Side-chain edits in an antibody Fv modelled against a Leucobacter Rv3235 family protein

The starting design was an antibody Fv laid across a helical face of the target, an Rv3235 family protein from Leucobacter (possibly one domain of it). Every structure and effect described here is a model's prediction, plausible but untested by experiment.

Target sequence: MVNASRKLQGATENPPVPSLTHASMSKEGAHTAQQESQQTPSTLTIRTLALNAVEAVHGIRPLEQLSRYVTGEVFERLLLQRSLRRDRKAVYRDERRIVPLPGRIVSSMPHPGKIHAAVVMHTGERSFAVVLRLEKIESRWRATELAIL

Starting design: VH: DVQLQESGPSLVKPSQTLSLTCSVTGDSITNGFWSWIRKFPGNRLEYMGYVYSDGNIYYNPSLKSRISITRDTSKNQYYLDLNSVTTEDTATYYCANRFGFYWGQGTLVTVSA VL: DIVLTQSPATLSVTPGNSVSLSCRASQSVIPLLHWYQQKSHESPRLLIKFANERLSGIPSRFSGSGSGTDFTLSINSVETEDFGMYFCQQNYGKPPTFGGGTKLEIK

Modelled complex:
């Protein structure tokens, strides 16, 4: 058997991250996404959620695509952040595009049904953290906290 | 494609409870946020309340003592109960997703003795 | 509650001409402001979200602008299928609220 060892070198390496919306919006993708929301999320899933949240706040991705992965409180906060950024961009005529890329993730499960995670995000100009708390609610995992630092 | 359909009585007597069902197809109600909105005669729209994907609920304070929104995830339905109705509750009732991308066709409910 | 005031209440227009519909908020809603069309016997249809983001499938003759408290829906070269009611809706404050509507009718 050929070893499929993962390369652990380089916190700056960003493997291709599948979009939660494009891949999961097909019939099979939607079914798979629902099953994954009920199972303990992988680090890839958490990194993808962090990326998609940053993309949504920057207007790159429709925010509505996150509704199944976050609580209502988190969604409302992301909605506000997106609107505030758009208002600032309109006032200052800021047309700069960003391409966020997820980096290293640190995660832990301090209690059954609870995950704390931090994902480093890179935009080329700066790096920042996305801090998440995920909880199992009604048999589905959702971000109950998501802060873009 | 997501579709919503309201069902329930078209006539309710004053002081009774108005009860409506929204049936959702094309997506699980646990994947989105779902609302009740009504349109009065004279074209005034009112956002009544909504339920988040996690089951948490928001009610318009103007209705808080009379309104209940519930859901049954196994049937993929959510419900409106409006207690102690008066003729002023006569309206077309819509179910819709929270952000207005999908709407039911609406159902006219008349409150009359 | 955040009050949205739409003006004019009725707007008569000859097809082919352009119109602008106003929505003014009682306080800043930053662009959490949406525009709906409702034709007779139909459900509301979302046209513009976040003040200026046209939904897929909405004709390019519809556009939105504004920020803070003053918002505009513009329809360039009105077509006969555009007649009906237009509502703005804010999603910043709770409860979400709607404007009183503008009826767009044939002149």
């Amino acid at each position: 058997m050929v070893n499929a060892s993962r390369k652990l070198q380089g916190a700056t390496e960003n493997p291709p991250v599948p979009s939660l919306t494009h891949a999961s919006m097909s019939k099979e993708g939607a079914h798979t996404a629902q099953q994954e929301s009920q199972q303990t999320p992988s680090t890839l899933t958490i990194r993808t959620l962090a990326l998609n949240a940053v993309e949504a706040v920057h207007g790159i991705r429709p925010l509505e695509q996150l509704s199944r992965y976050v609580t209502g409180e988190v969604f409302e906060r992301l909605l506000l952040q997106r609107s505030l950024r758009r208002d600032r961009k309109a006032v200052y005529r800021d047309e700069r595009r960003i391409v966020p890329l997820p980096g290293r993730i640190v995660s832990s499960m301090p209690h059954p049904g609870k995950i704390h995670a931090a994902v480093v995000m890179h935009t080329g100009e700066r790096s920042f953290a996305v801090v998440l708390r995920l909880e199992k609610i009604e048999s589905r995992w959702r971000a109950t906290e998501l802060a873009i630092l | 494609d997501v579709q919503l359909q309201e069902s329930g009585p078209s006539l309710v007597k004053p002081s009774q409870t108005l009860s409506l069902t929204c049936s959702v197809t094309g997506d699980s109600i646990t994947n989105g946020f779902w609302s009740w909105i009504r349109k009065f005669p004279g074209n005034r729209l009112e956002y009544m309340g909504y339920v988040y994907s996690d089951g948490n609920i928001y009610y318009n304070p103007s209705l808080k003592s009379r309104i209940s929104i519930t859901r049954d995830t196994s049937k993929n339905q959510y419900y409106l109960d409006l207690n102690s109705v008066t003729t002023e509750d006569t309206a077309t009732y819509y179910c819709a997703n929270r952000f207005g991308f999908y709407w039911g066709q609406g159902t006219l409910v008349t409150v009359s003795a | 509650d955040i009050v949205l005031t739409q003006s004019p209440a009725t707007l008569s227009v000859t097809p082919g001409n352009s119109v602008s519909l106003s929505c003014r908020a009682s306080q800043s809603v930053i662009p959490l402001l949406h525009w709906y069309q409702q034709k007779s016997h139909e459900s509301p249809r979302l046209l513009i979200k976040f003040a200026n983001e046209r939904l897929s499938g909405i004709p390019s003759r519809f556009s939105g602008s504004g920020s803070g408290t003053d918002f505009t829906l513009s329809i360039n070269s009105v077509e006969t299928e555009d007649f009906g009611m237009y509502f703005c809706q804010q999603n910043y404050g709770k409860p979400p609220t709607f404007g009183g509507g503008t009826k767009l009718e044939i002149k």

HC and LC denote the antibody's heavy and light chains, and numbering is sequential along each chain. HC Phe33 and Phe99 rested on target Phe75, while HC Ser53 hydrogen-bonded to the backbone of target Ser67 and to Arg142 on a strand. HC Arg71 and Arg98 formed salt bridges with target Glu138 and Glu76, respectively. LC Ile30, Leu32, Phe50 and Tyr92 covered the helix from target Leu79 to Leu84, and LC Glu53 paired with target Arg82 and Arg86. This design was the first running best, and each mutant was built from and compared with the running best of its time.

1. The first mutant combined HC Tyr50 to Asp, Tyr52 to His and Phe101 to Met. The old residues had, respectively, grazed target Glu76, rested on Gly72 and packed against Glu64. Computed binding went down. In a shifted pose, HC His52 met target Thr71 and hydrogen-bonded to the Gly72 backbone, but HC Asp50 and Met101 found no lasting partner, and HC Phe99 left target Phe75. Lost aromatic packing may explain the result, though no single edit could be blamed.

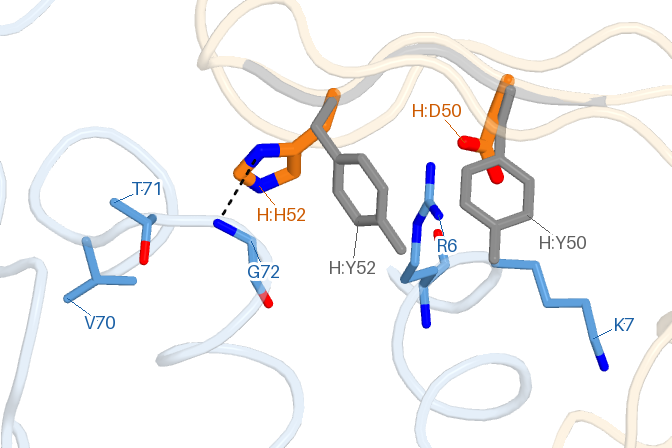
HC Tyr52 to His and Tyr50 to Asp near target Val70, Thr71 and Gly72, with the old binder laid onto the new pose (old side chains gray, new ones orange, target residues blue). Here and below, any dashes link polar atoms that lie close in one sampled model; a bond that most other predictions lack is treated as absent in the text.

2. HC Gly55, a CDR-H2 residue that brushed target Glu138, was changed to Ala. The predicted loss was large, and the model could not place the antibody with confidence. Glycine permits tight spacing and unusual backbone angles, either of which this loop may require.

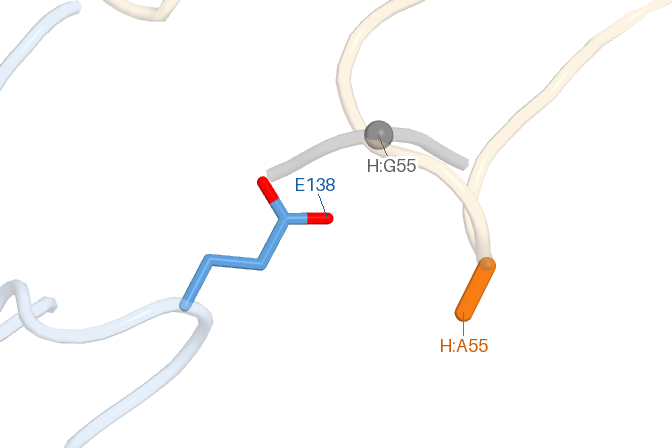
HC Gly55 to Ala beside target Glu138, with the mutant laid onto the earlier pose.

3. The edit HC Asn56 to Ser altered the next residue, which had no persistent target contact. Computed binding stayed about level, and the edit was not kept. The pose moved, but serine also remained clear of the target, suggesting that neither polar side chain mattered much.

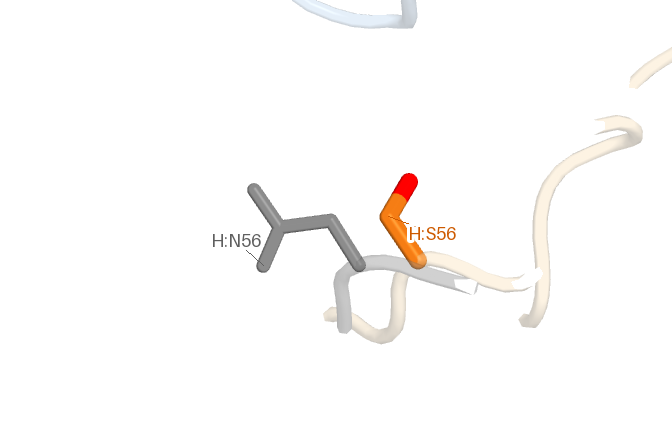
HC Asn56 to Ser, with no target residue near enough to draw.

4. In CDR-H1, HC Gly32, which lightly touched target Ser67, became Asn. The mutant outperformed the start in silico and became the running best. Asparagine itself still only grazed Ser67. However, the HC Thr30 backbone and HC Asn31 gained hydrogen bonds to target Arg140, and HC Phe99 settled against target Ser67, while LC Glu53 lost its packing on target Arg86. The benefit was probably indirect, through the positioning of neighbouring residues.

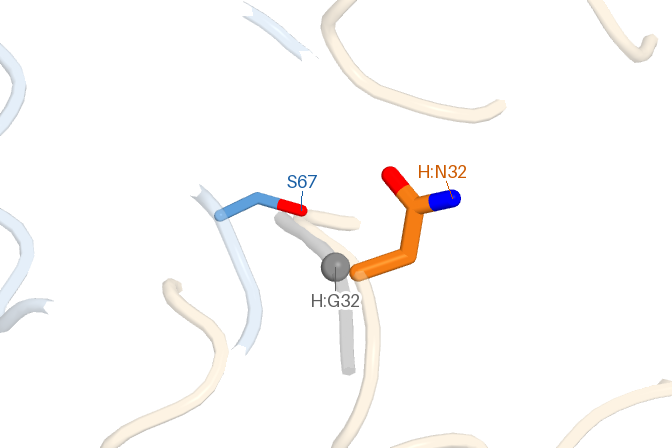
HC Gly32 to Asn beside target Ser67.

5. HC Asn32 to His was joined by LC Leu32 to Gly and LC Glu53 to Asp. The asparagine had skimmed target Ser67, the leucine had covered Leu79 and Ser83, and the glutamate had paired with Arg82 and Arg86. The combination was predicted to destabilize the complex. Histidine kept the faint contact, but HC Phe99 lost its packing on target Ser67. Glycine merely brushed target Ser83, and aspartate formed no salt bridge. The shorter LC side chains probably lacked reach, although their effects were not separated from that of histidine.

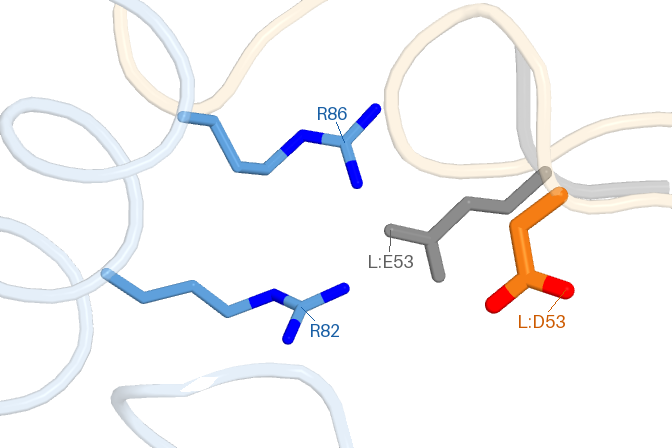
LC Glu53 to Asp near target Arg82 and Arg86.

6. This mutant carried HC Phe101 to Tyr, LC Phe50 to Tyr and LC Leu55 to Val. The HC ring had lain against target Glu64. The LC ring had lain against target Leu79 and Arg82, with its backbone bonded to Arg86, and the leucine had no regular partner. Computed binding went up, and all these edits entered the running best. The pose shifted, but the tyrosines kept the old contacts and valine added none. Hydroxyl groups may suit these charged surroundings, but the contacts did not explain the gain or single out an edit.

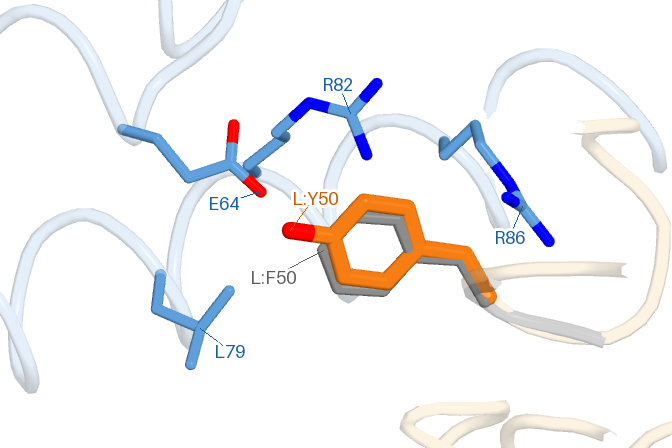
LC Phe50 to Tyr among target Glu64, Leu79, Arg82 and Arg86, with the old binder laid onto the new pose.

7. HC Phe33, by now packed against target Ser67 and Phe75, was replaced by Thr. A large predicted loss followed. Threonine only skimmed target Gly72, and as the pose changed, hydrogen bonds from HC Thr30 to target Arg140 and from HC Asp54 to the target Gly72 backbone disappeared. New contacts from HC Phe99 and Tyr101 did not compensate. A small polar side chain probably could not replace the ring's broad nonpolar surface.

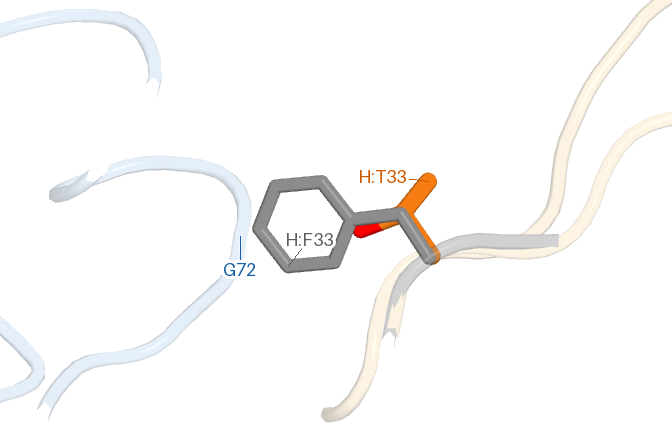
HC Phe33 to Thr near target Gly72, with the old binder laid onto the new pose.

8. HC Tyr50 to Ile, Asp54 to Pro and Tyr102 to Asn were made together. Tyr50 had grazed target Glu76, and Tyr102 had no stable contact. Asp54 had packed against target Thr71 and Arg142 and hydrogen-bonded to the Gly72 backbone. The mutant underperformed in silico. Proline lay against target Ile137 and Glu138 instead, and the other new residues held no contact. In the altered pose, CDR-H1 gained bonds to target Arg142 but lost contacts with Arg140 and Ser67. Proline's inability to donate a hydrogen bond may have contributed, but its effect was not isolated.

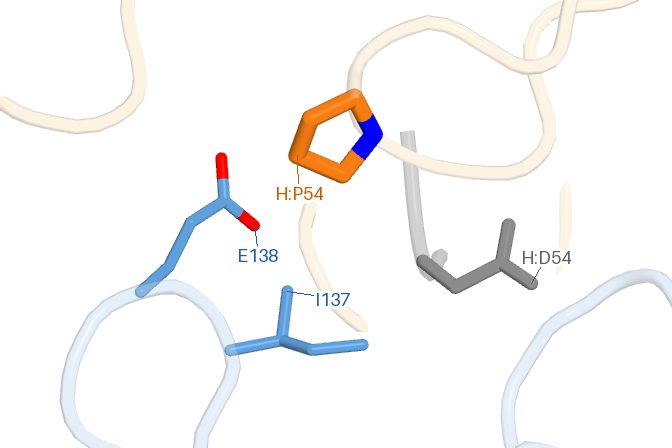
HC Asp54 to Pro beside target Ile137 and Glu138, with the old binder laid onto the new pose.

9. HC Asp54, lying between target Thr71, Gly72 and Arg142, was next changed to Trp. Computed binding went down sharply, and no reliable pose emerged. The bulky indole may have crowded the site, and it removed a negative charge beside the target arginine.

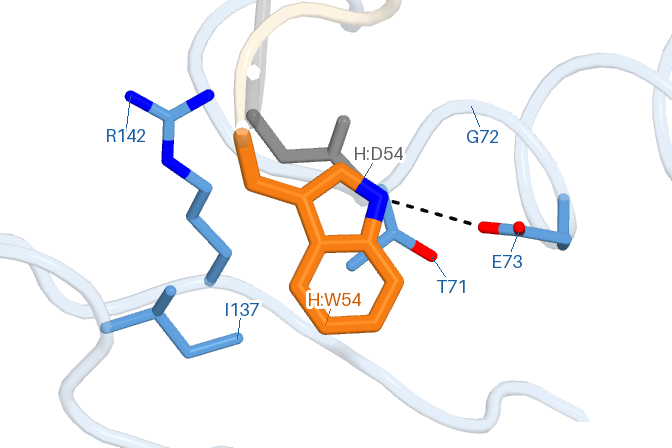
HC Asp54 to Trp near target Thr71, Gly72, Ile137 and Arg142.

10. LC Arg54 to Leu changed a CDR-L2 residue with no sustained target contact. There was no clear predicted gain or loss, and the running best stood. Despite a shift in pose, leucine also stayed off the target, so charge here seemed to matter little.

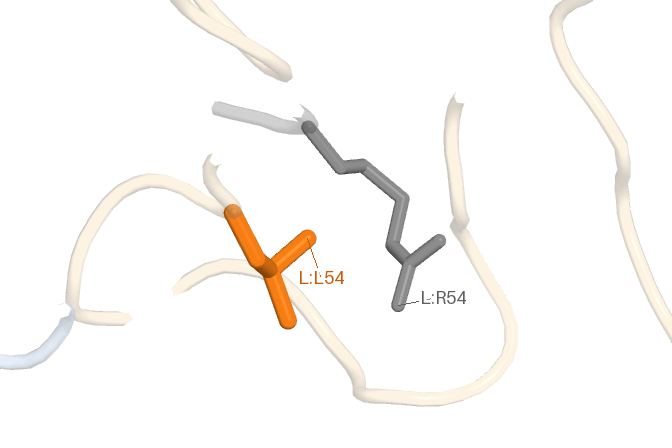
LC Arg54 to Leu, with no target residue within drawing range.

11. HC Ser53, hydrogen-bonded to the target Ser67 backbone and to Arg142, became Asn. This edit was predicted to destabilize the complex. Asparagine reached the target Val70 backbone as well as Ser67, but lost the side-chain bond to Arg142. The pose moved, giving HC Asp27 a salt bridge with target Arg68 but breaking contacts from HC Thr30, Phe33 and Tyr52 to target Arg140, Ser67 and Glu76, respectively. The larger amide probably displaced its neighbours.

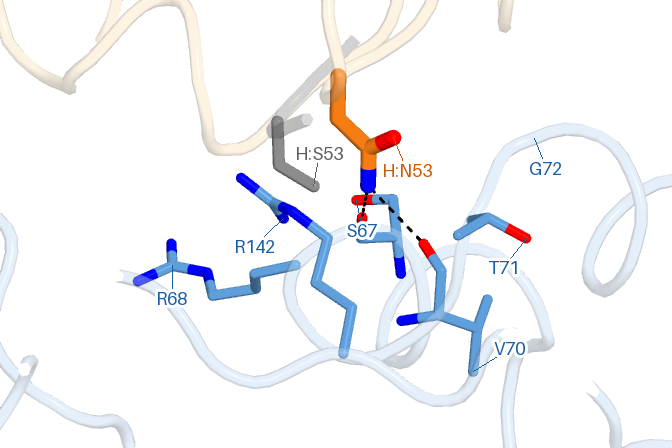
HC Ser53 to Asn among target Ser67, Val70 and Arg142.

12. LC Val55, which had no consistent target partner, was lengthened to Ile. The mutant performed much like the running best in silico and was set aside. Isoleucine found no partner either, although the shifted pose brought HC Tyr101 against target Asn14. Either branched side chain seemed to fit.

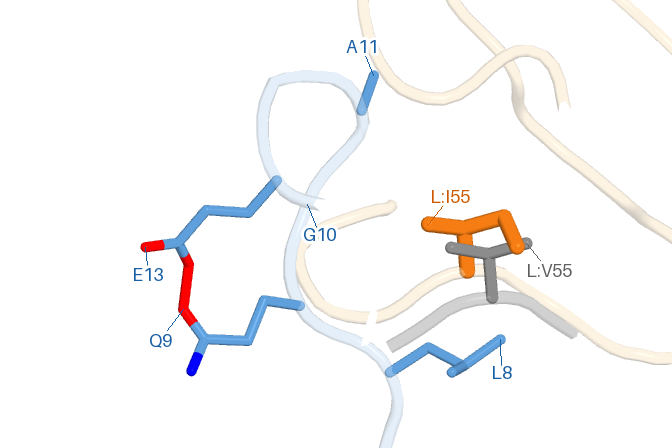
LC Val55 to Ile near target Leu8, Ala11 and Glu13.

13. The edit HC Asp54 to Glu revisited the residue touching target Thr71, Gly72 and Arg142. It gave a predicted gain and was carried into the running best. Glutamate preserved those contacts and also reached target Ile137, while the adjusted pose let the HC Thr30 backbone bond to target Arg142. The extra methylene probably supplied reach while retaining the charge and flexibility that proline and tryptophan lacked.

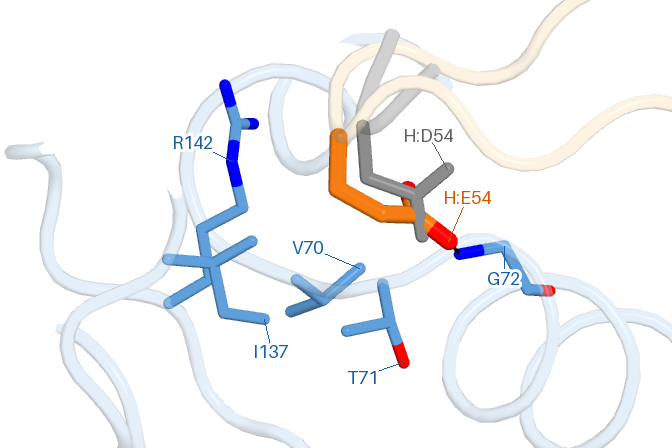
HC Asp54 to Glu among target Thr71, Gly72, Ile137 and Arg142.

14. In CDR-L3, LC Asn91, in light contact with target Leu79, was changed to Leu. The mutant underperformed badly in silico. Leucine made no lasting target contact, and the pose shifted. HC Phe33 moved from target Ser67 to Gly72, and HC Thr30 and Tyr52 lost bonds to target Arg140 and Glu76, respectively. The asparagine may have supported the arrangement of the antibody's loops, since its own contact was too faint to explain the loss.

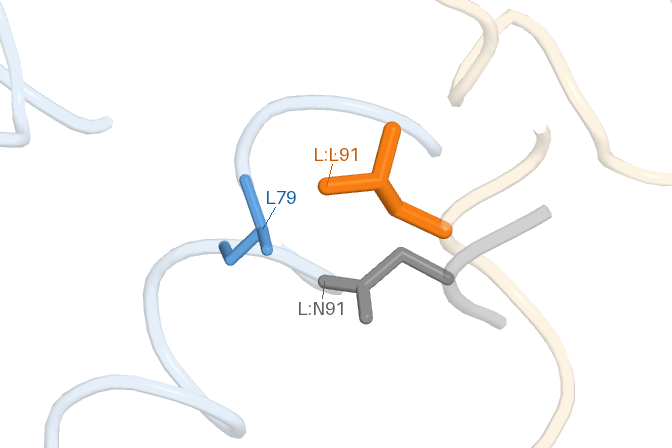
LC Asn91 to Leu near target Leu79.

15. LC Asn52, which hydrogen-bonded to target Arg86, became Asp. Computed binding was essentially unchanged, so asparagine was retained. Aspartate formed a salt bridge with the same arginine, but the cost of stripping water from a charged group may have offset the added attraction.

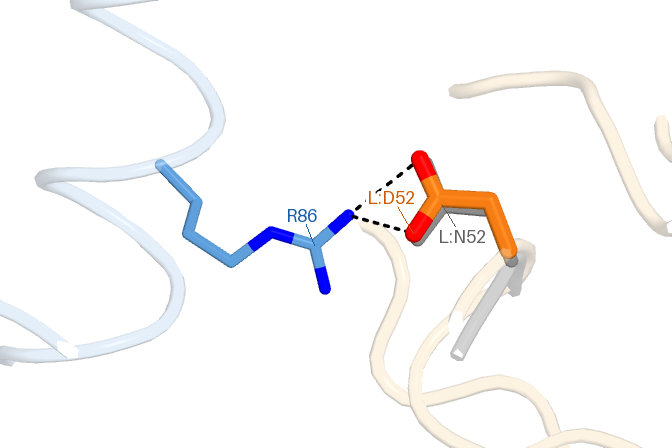
LC Asn52 to Asp beside target Arg86.

16. HC Thr30 was trimmed to Ala. Threonine had packed against and hydrogen-bonded to target Arg140, while its backbone bound Arg140 and Arg142. The edit was predicted to destabilize the complex severely. In the shifted pose, alanine kept the packing and the backbone bond to Arg142 but lost all hydrogen bonding to Arg140, and HC Phe33 gained contact with target Gly72. The hydroxyl probably helped anchor CDR-H1 to the target strand.

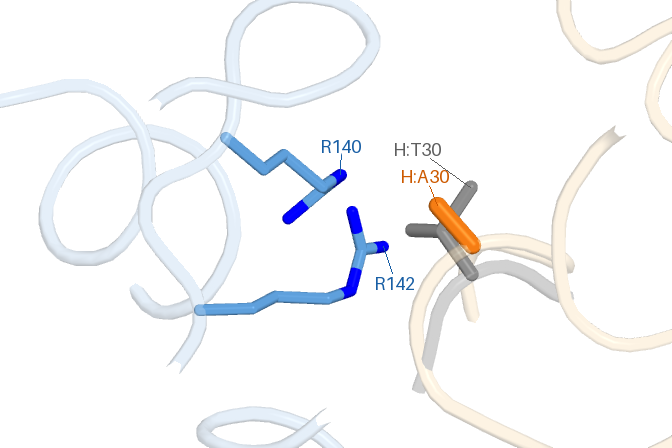
HC Thr30 to Ala beside target Arg140 and Arg142.

The best design overall was mutant 13, carrying HC Gly32 to Asn, Asp54 to Glu and Phe101 to Tyr, with LC Phe50 to Tyr and Leu55 to Val. It far outperformed the start in silico, and its interface was modelled with confidence. LC Tyr50 now hydrogen-bonded to target Glu64, which also formed a salt bridge with LC Lys49.

Final design: VH: DVQLQESGPSLVKPSQTLSLTCSVTGDSITNNFWSWIRKFPGNRLEYMGYVYSEGNIYYNPSLKSRISITRDTSKNQYYLDLNSVTTEDTATYYCANRFGYYWGQGTLVTVSA VL: DIVLTQSPATLSVTPGNSVSLSCRASQSVIPLLHWYQQKSHESPRLLIKYANERVSGIPSRFSGSGSGTDFTLSINSVETEDFGMYFCQQNYGKPPTFGGGTKLEIK

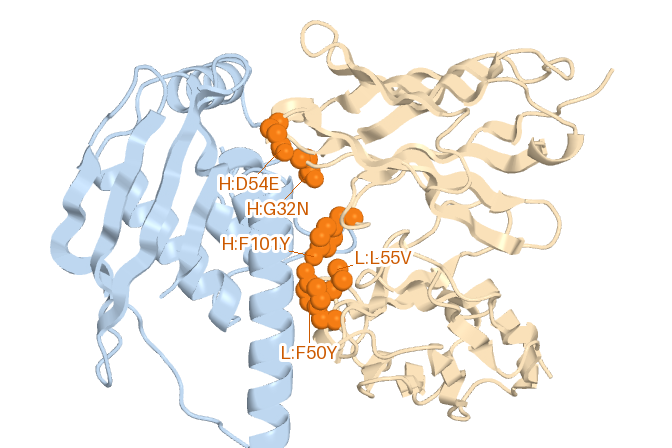
The final complex, with the target pale blue, the binder pale orange and side chains differing from the start as orange spheres.

For this target, the predictions favored aromatic cover of Ser67 and Phe75, especially by HC Phe33, with HC Phe99 alongside. Around target Arg140 and Arg142 they favored hydroxyls at HC Thr30 and Ser53, the flexible acid HC Glu54, and support from HC Asn32. The favored design also placed HC Tyr101 and LC Tyr50 beside target Glu64, LC Leu32 on target Leu79, and the long acid LC Glu53 at target Arg82 and Arg86, although these positions were only edited in groups. The predictions disfavored shrinking HC Thr30 or Phe33, enlarging HC Ser53 or Gly55, putting tryptophan at HC position 54, and replacing LC Asn91 with leucine. The substitutions tried singly at HC position 56 and LC positions 52, 54 and 55 made little predicted difference.